The target was a YfiR family protein.

Target sequence: MQSGPLMRRVVATLALSLAAAAGARAQALLAGEQELKVAFVYRIALFVEWPADSLPAGAPFQICSVGSDPAWATAFAMLDGRKVQGHALAPVRQLARGDEPRGCHVLFVPEREGRKPPPPQPGLLTVGEGEAFVAAGGMVGFVRDGANLRFDIHRDATTRAQLRLPSELLKVARNVIDGGARP

Starting minibinder: QNLKKLALKVVNLIGDEKARKELLEKYKNGELTIKDVREFFYKYFPNMAKLFEDQFEEEKKEEKEKQ

Modelled complex:
């Protein structure tokens, strides 16, 4: 009474199906978190006050993302067709690490692309992942607080970029880092 | 509606399996409302839910117009 070949095929098929299901769930969880962060980037941008020279009437609003990860491009595509403060939102532009963020209003820096933001530039909001991004001079950094997703703000860096963040936005942040007086 | 889609995509990030199943079942049955979605965000992402208030109101208005 030999059930070996058929039993091995059934067991192997079940094992492959279980492995595929586990991989699909992990991918769905990652995609959900990326889309949540993108939604927060968009909502934060609705609160920020840009200098007029960087966002003149009729100009599109440009979000740039460091790296070539298609998952981030897919997440940012969720914003297609939206506006920021009356400006049409251009499709996200992916930049190589070290590229100048020309024409960008937001530069998003995924954690695996590094923890060093560019220096503050007029009209550029820098957004990254992890506490280290803000500690290194980034302006907005996503952080986990237990199961909750929050963000820290480096207010001094935003002021140096001529960006104004209203109290309504600052009140939502986990931490607001004010760099204090500097000569 | 964009916030319903966002809720469905992030529902797996919460640790409350009963709440996850309830939200998904309401969606499957066509019973998921913007009010339900707002309550979900305020329960599991309360600090960030405040940033969506005007979008909740906009999508609630759109929901009524499709009755």

All structures and binding effects described here were computed, and none was measured.

The first mutant carried K9->R, F45->S and L51->Y, and it came out behind the starting baseline in the prediction. Binder K9 had formed a salt bridge with target E35, F45 had rested on target L36, and L51 had nestled against target F47, F151 and V172. The mutant could not be placed reliably, so no single mutation could be blamed.

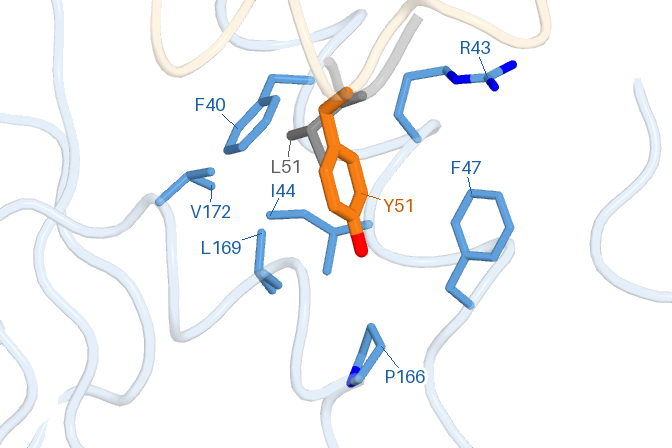
L51->Y near target F47 and V172, with the old side chain gray, the new one orange and target residues blue. Dashes in these pictures mark polar contacts in a single prediction; the description keeps to bonds found in a majority of the models.

N2->D left predicted binding about the same. This binder loop residue went from grazing target R82 to forming a salt bridge with it, but the added charge pair brought no clear benefit, and N2 stayed.

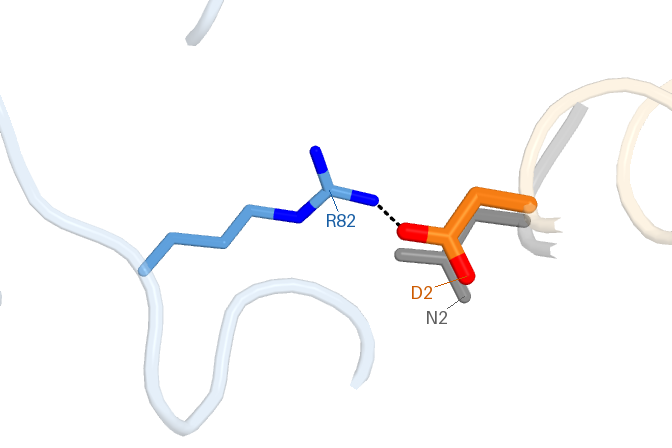
N2->D beside target R82.

Q1->M was predicted to improve binding and entered the baseline. The glutamine at the binder's tip had no lasting partner, whereas methionine lay against target A39 and M78 and made a backbone hydrogen bond to R82. The new nonpolar contact probably outweighed the loss of a hydrogen bond between binder Q55 and target R43.

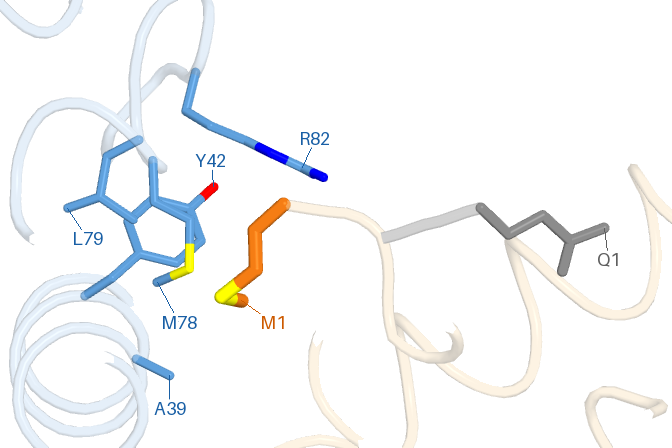
Q1->M near target A39, M78 and R82, with the old binder laid onto the new pose.

With N12->K and Q55->E, predicted binding was stronger, and both were kept. In binder helix 1, lysine gave up the asparagine's hydrogen bond to target R25 and most of its contact with L29. In helix 4, glutamate formed salt bridges with target R43 and R82, which glutamine had only brushed. That charge pairing was the likelier cause, although neither mutation was tested alone.

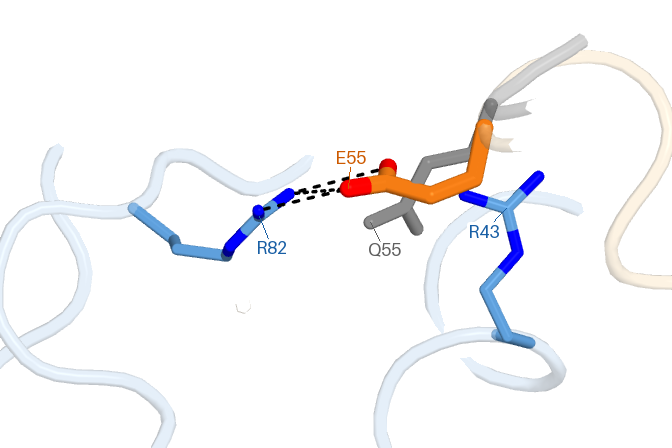
Q55->E with target R43 and R82.

V10->I was inferior to the baseline by the score. Both side chains sat against target L36 from binder helix 1, so the contacts did not explain the difference.

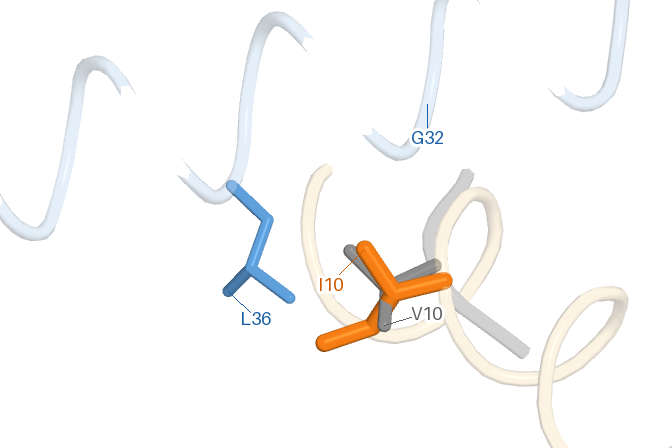
V10->I near target G32 and L36.

Pairing N47->E with F52->L produced a near tie in the prediction, and the baseline stood. In the binder loop before helix 4, glutamate turned a hydrogen bond with target R150 into a salt bridge and reached F40 and V172. Leucine at 52 still touched target R43 but lost the ring's contacts with A39 and F40. A gain and a loss may have cancelled.

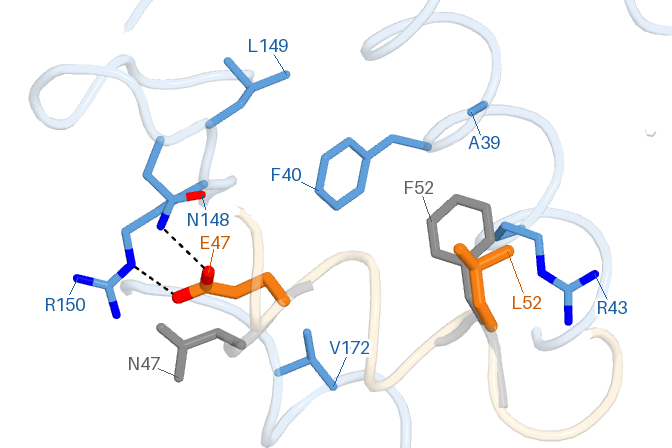
N47->E and F52->L among target A39, F40, R43 and R150.

F41->L was predicted to destabilize the complex severely. The phenylalanine in binder helix 3 had only skimmed target L36, and leucine made no lasting contact. So small a change at the interface did not explain the result; perhaps the ring supported the binder's own fold.

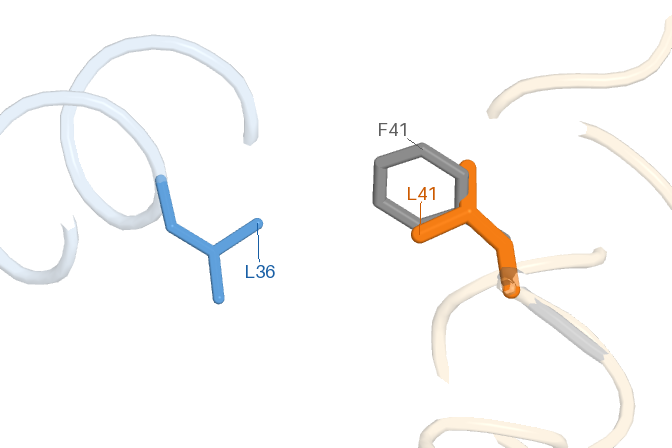
F41->L beside target L36.

The mutant with Y44->A, F45->N and E55->R came out far behind in the prediction, with no trustworthy bound structure. In the baseline, binder Y44 had hardly met target N148, while F45 had leaned on target L36 and N148, and E55 had paired with target R43 and R82. Removing the ring at 45 or putting a positive charge beside two arginines could each have been costly.

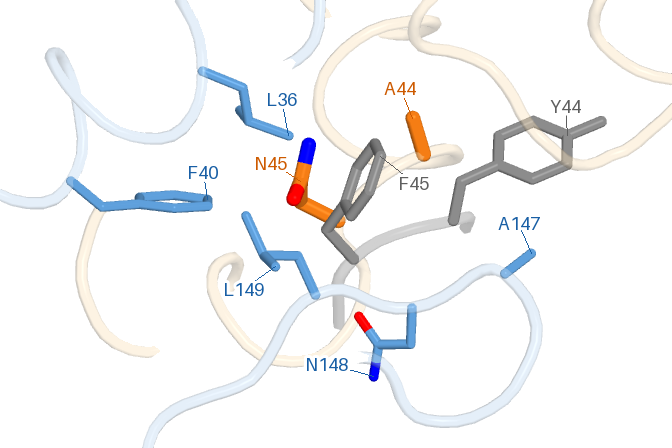
F45->N and Y44->A near target L36 and N148, with the mutant laid onto the earlier design's pose.

For L6->K, predicted binding was much weaker. The leucine in binder helix 1 had lain against target E35, and the mutant's position on the target was uncertain. Although lysine might seem a natural partner for glutamate, this site apparently needed a nonpolar side chain.

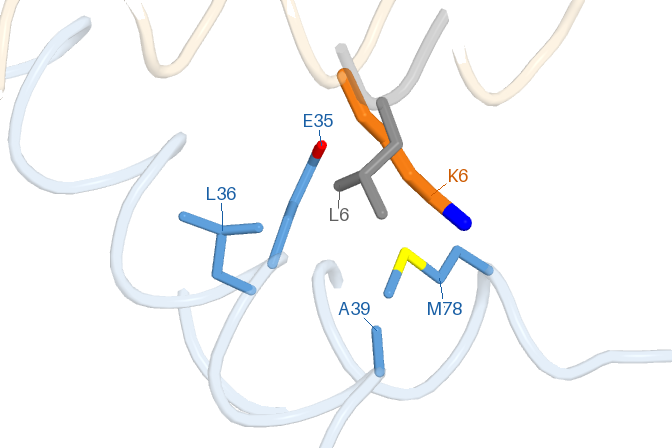
L6->K among target E35, L36, A39 and M78.

Together, K12->N, Y44->Q and N47->D were predicted to stabilize the complex, and they became the baseline. Binder positions 12 and 44 only brushed target L29 and N148, respectively, before and after. Aspartate at 47 traded hydrogen bonds to target N148 and R150 for a salt bridge with R150, a plausible but unisolated source of the gain.

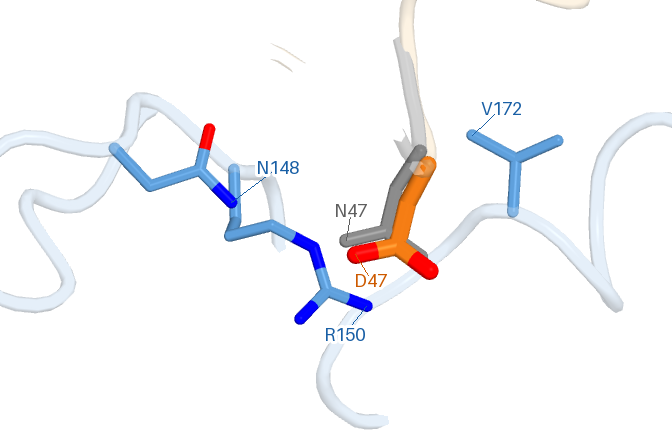
N47->D with target N148, R150 and V172.

F52->Y was predicted to impair binding greatly. The phenylalanine in binder helix 4 had fitted against target A39, F40 and R43. Tyrosine added a hydrogen bond to the backbone of A39 but lost F40, suggesting that accommodating the hydroxyl drew the ring out of its nonpolar seat.

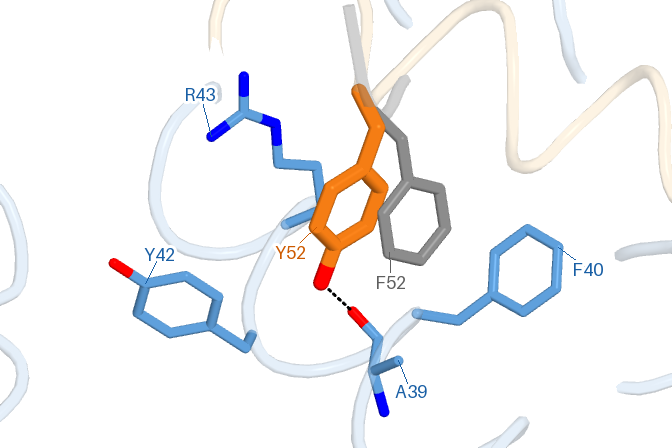
F52->Y among target A39, F40 and R43.

The combination of Y27->H, M48->F and E59->Q was far inferior by the score. Binder positions 27 and 59 had no regular target partner in either form. At 48, in helix 4, phenylalanine reached target F142 but lost the methionine's contact with V172, while binder L51 lost target F151. The rigid ring may have crowded this patch, though effects of the other mutations on the fold remained possible.

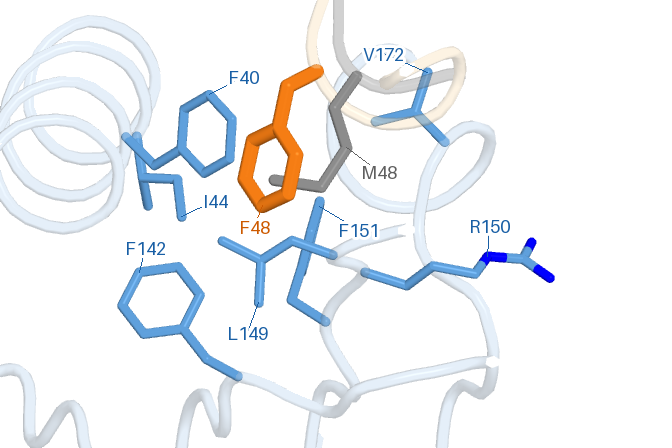
M48->F among target F40, F142, F151 and V172.

L13->Y came out roughly level in the prediction and was not retained. From binder helix 1, tyrosine kept the leucine's contact with target E33 and exchanged L29 for L36 and R144, apparently an even trade.

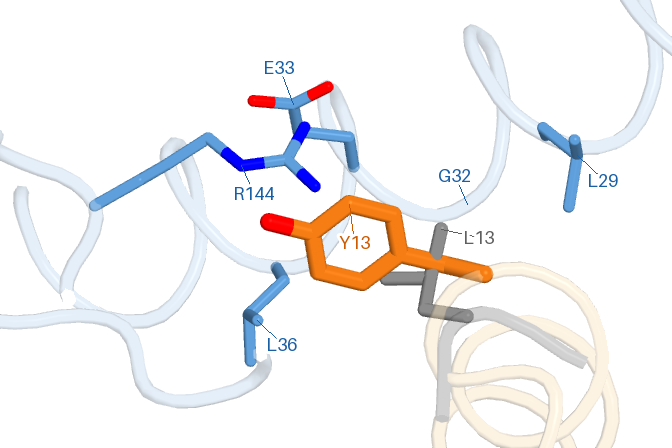
L13->Y near target L29, E33, L36 and R144.

A mutant bearing Q44->A, L51->F and E59->Q came out ahead in the prediction and took over as the baseline. Neither binder A44 nor Q59 engaged the target consistently. Phenylalanine at 51 kept the backbone hydrogen bond to target R43 and the contacts with F47, L169 and V172, adding F40 and E168 while losing F151. Which mutation mattered could not be told from this mutant.

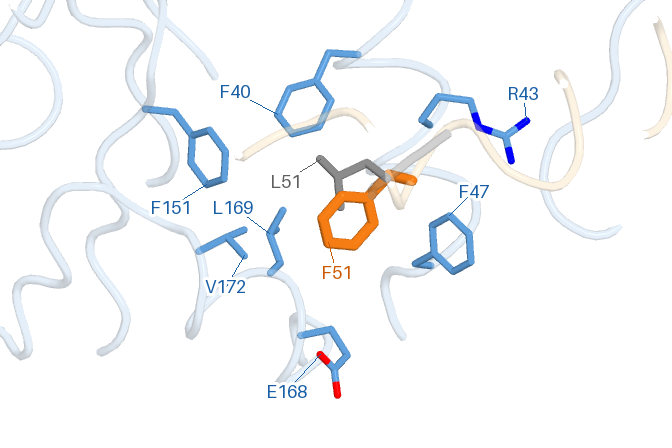
L51->F among target F40, F47, E168, L169 and V172.

Reverting with F51->L alone made little difference to predicted binding, so F51 stayed. Leucine touched target F40, F47, F151 and V172 and preserved the backbone hydrogen bond. Either side chain seemed to suit this hydrophobic patch, so the preceding gain could not be credited to the larger ring alone.

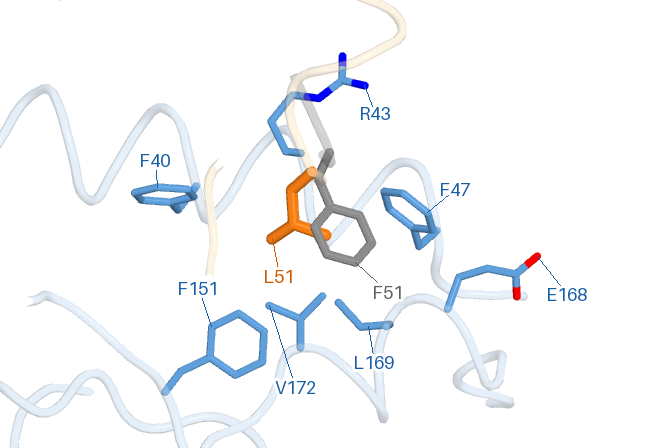
F51->L among target F40, F47, F151 and V172.

D47->W, M48->I and E55->D together left predicted binding far weaker than the baseline's. Tryptophan spread over target F40, L149 and F151 but gave up the salt bridge to R150. Isoleucine touched target L36 and F40, losing the methionine's reach to F142, L149 and F151. The shorter acid at 55 held target R43 but no longer R82. Any of these losses could have contributed.

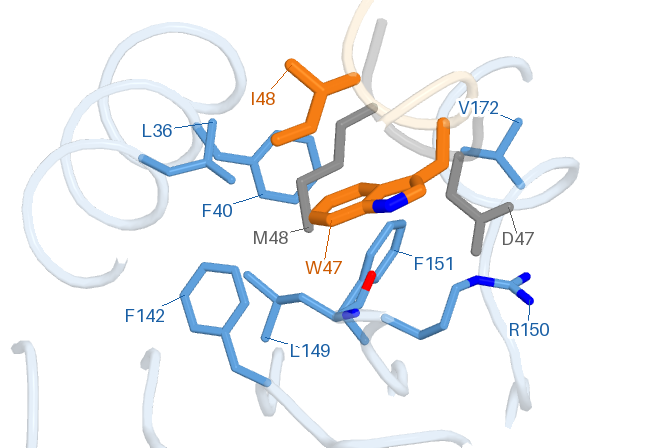
D47->W and M48->I among target L36, F40, L149, R150 and F151.

The best design overall was the baseline set by Q44->A, L51->F and E59->Q. It came out far ahead of the start in the prediction, differing from it by Q1->M, Y44->A, N47->D, L51->F, Q55->E and E59->Q.

Final sequence: MNLKKLALKVVNLIGDEKARKELLEKYKNGELTIKDVREFFYKAFPDMAKFFEDEFEEQKKEEKEKQ

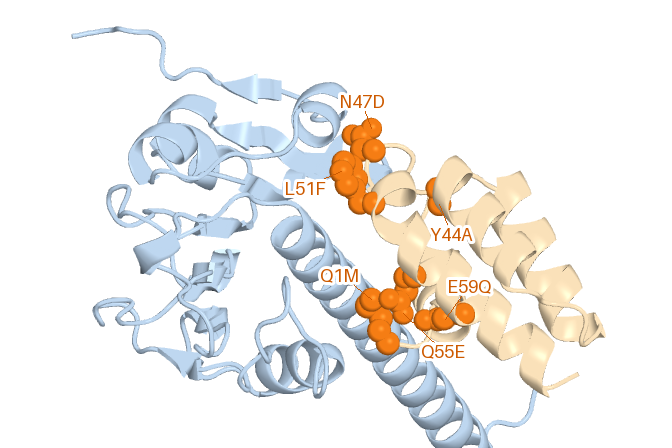
The whole final complex, with the target pale blue, the binder pale orange and side chains that differ from the start as orange spheres.

The predictions favored a hydrophobic center bordered by acids. On the binder, that meant a flexible methionine at 48 against target F40 and F151, leucine or phenylalanine at 51 against target F47 and V172, and phenylalanine at 52 against target A39 and F40. Methionine at 1 extended the nonpolar surface to target M78. The leading design also set binder D47 against target R150 and binder E55 between target R43 and R82, although these acids were only tested alongside other mutations.

Along the target helix running through G32, E35 and L36, the favored designs kept binder L6, V10 and F45 for packing and K9 for a salt bridge, while position 13 accepted leucine or tyrosine. The predictions argued against lysine at 6, isoleucine at 10, leucine at 41 and tyrosine at 52. Less certainly, since the evidence came from combined mutations, they also disfavored a branched or aromatic residue at 48, tryptophan at 47, and a shorter acid or a positive charge at 55.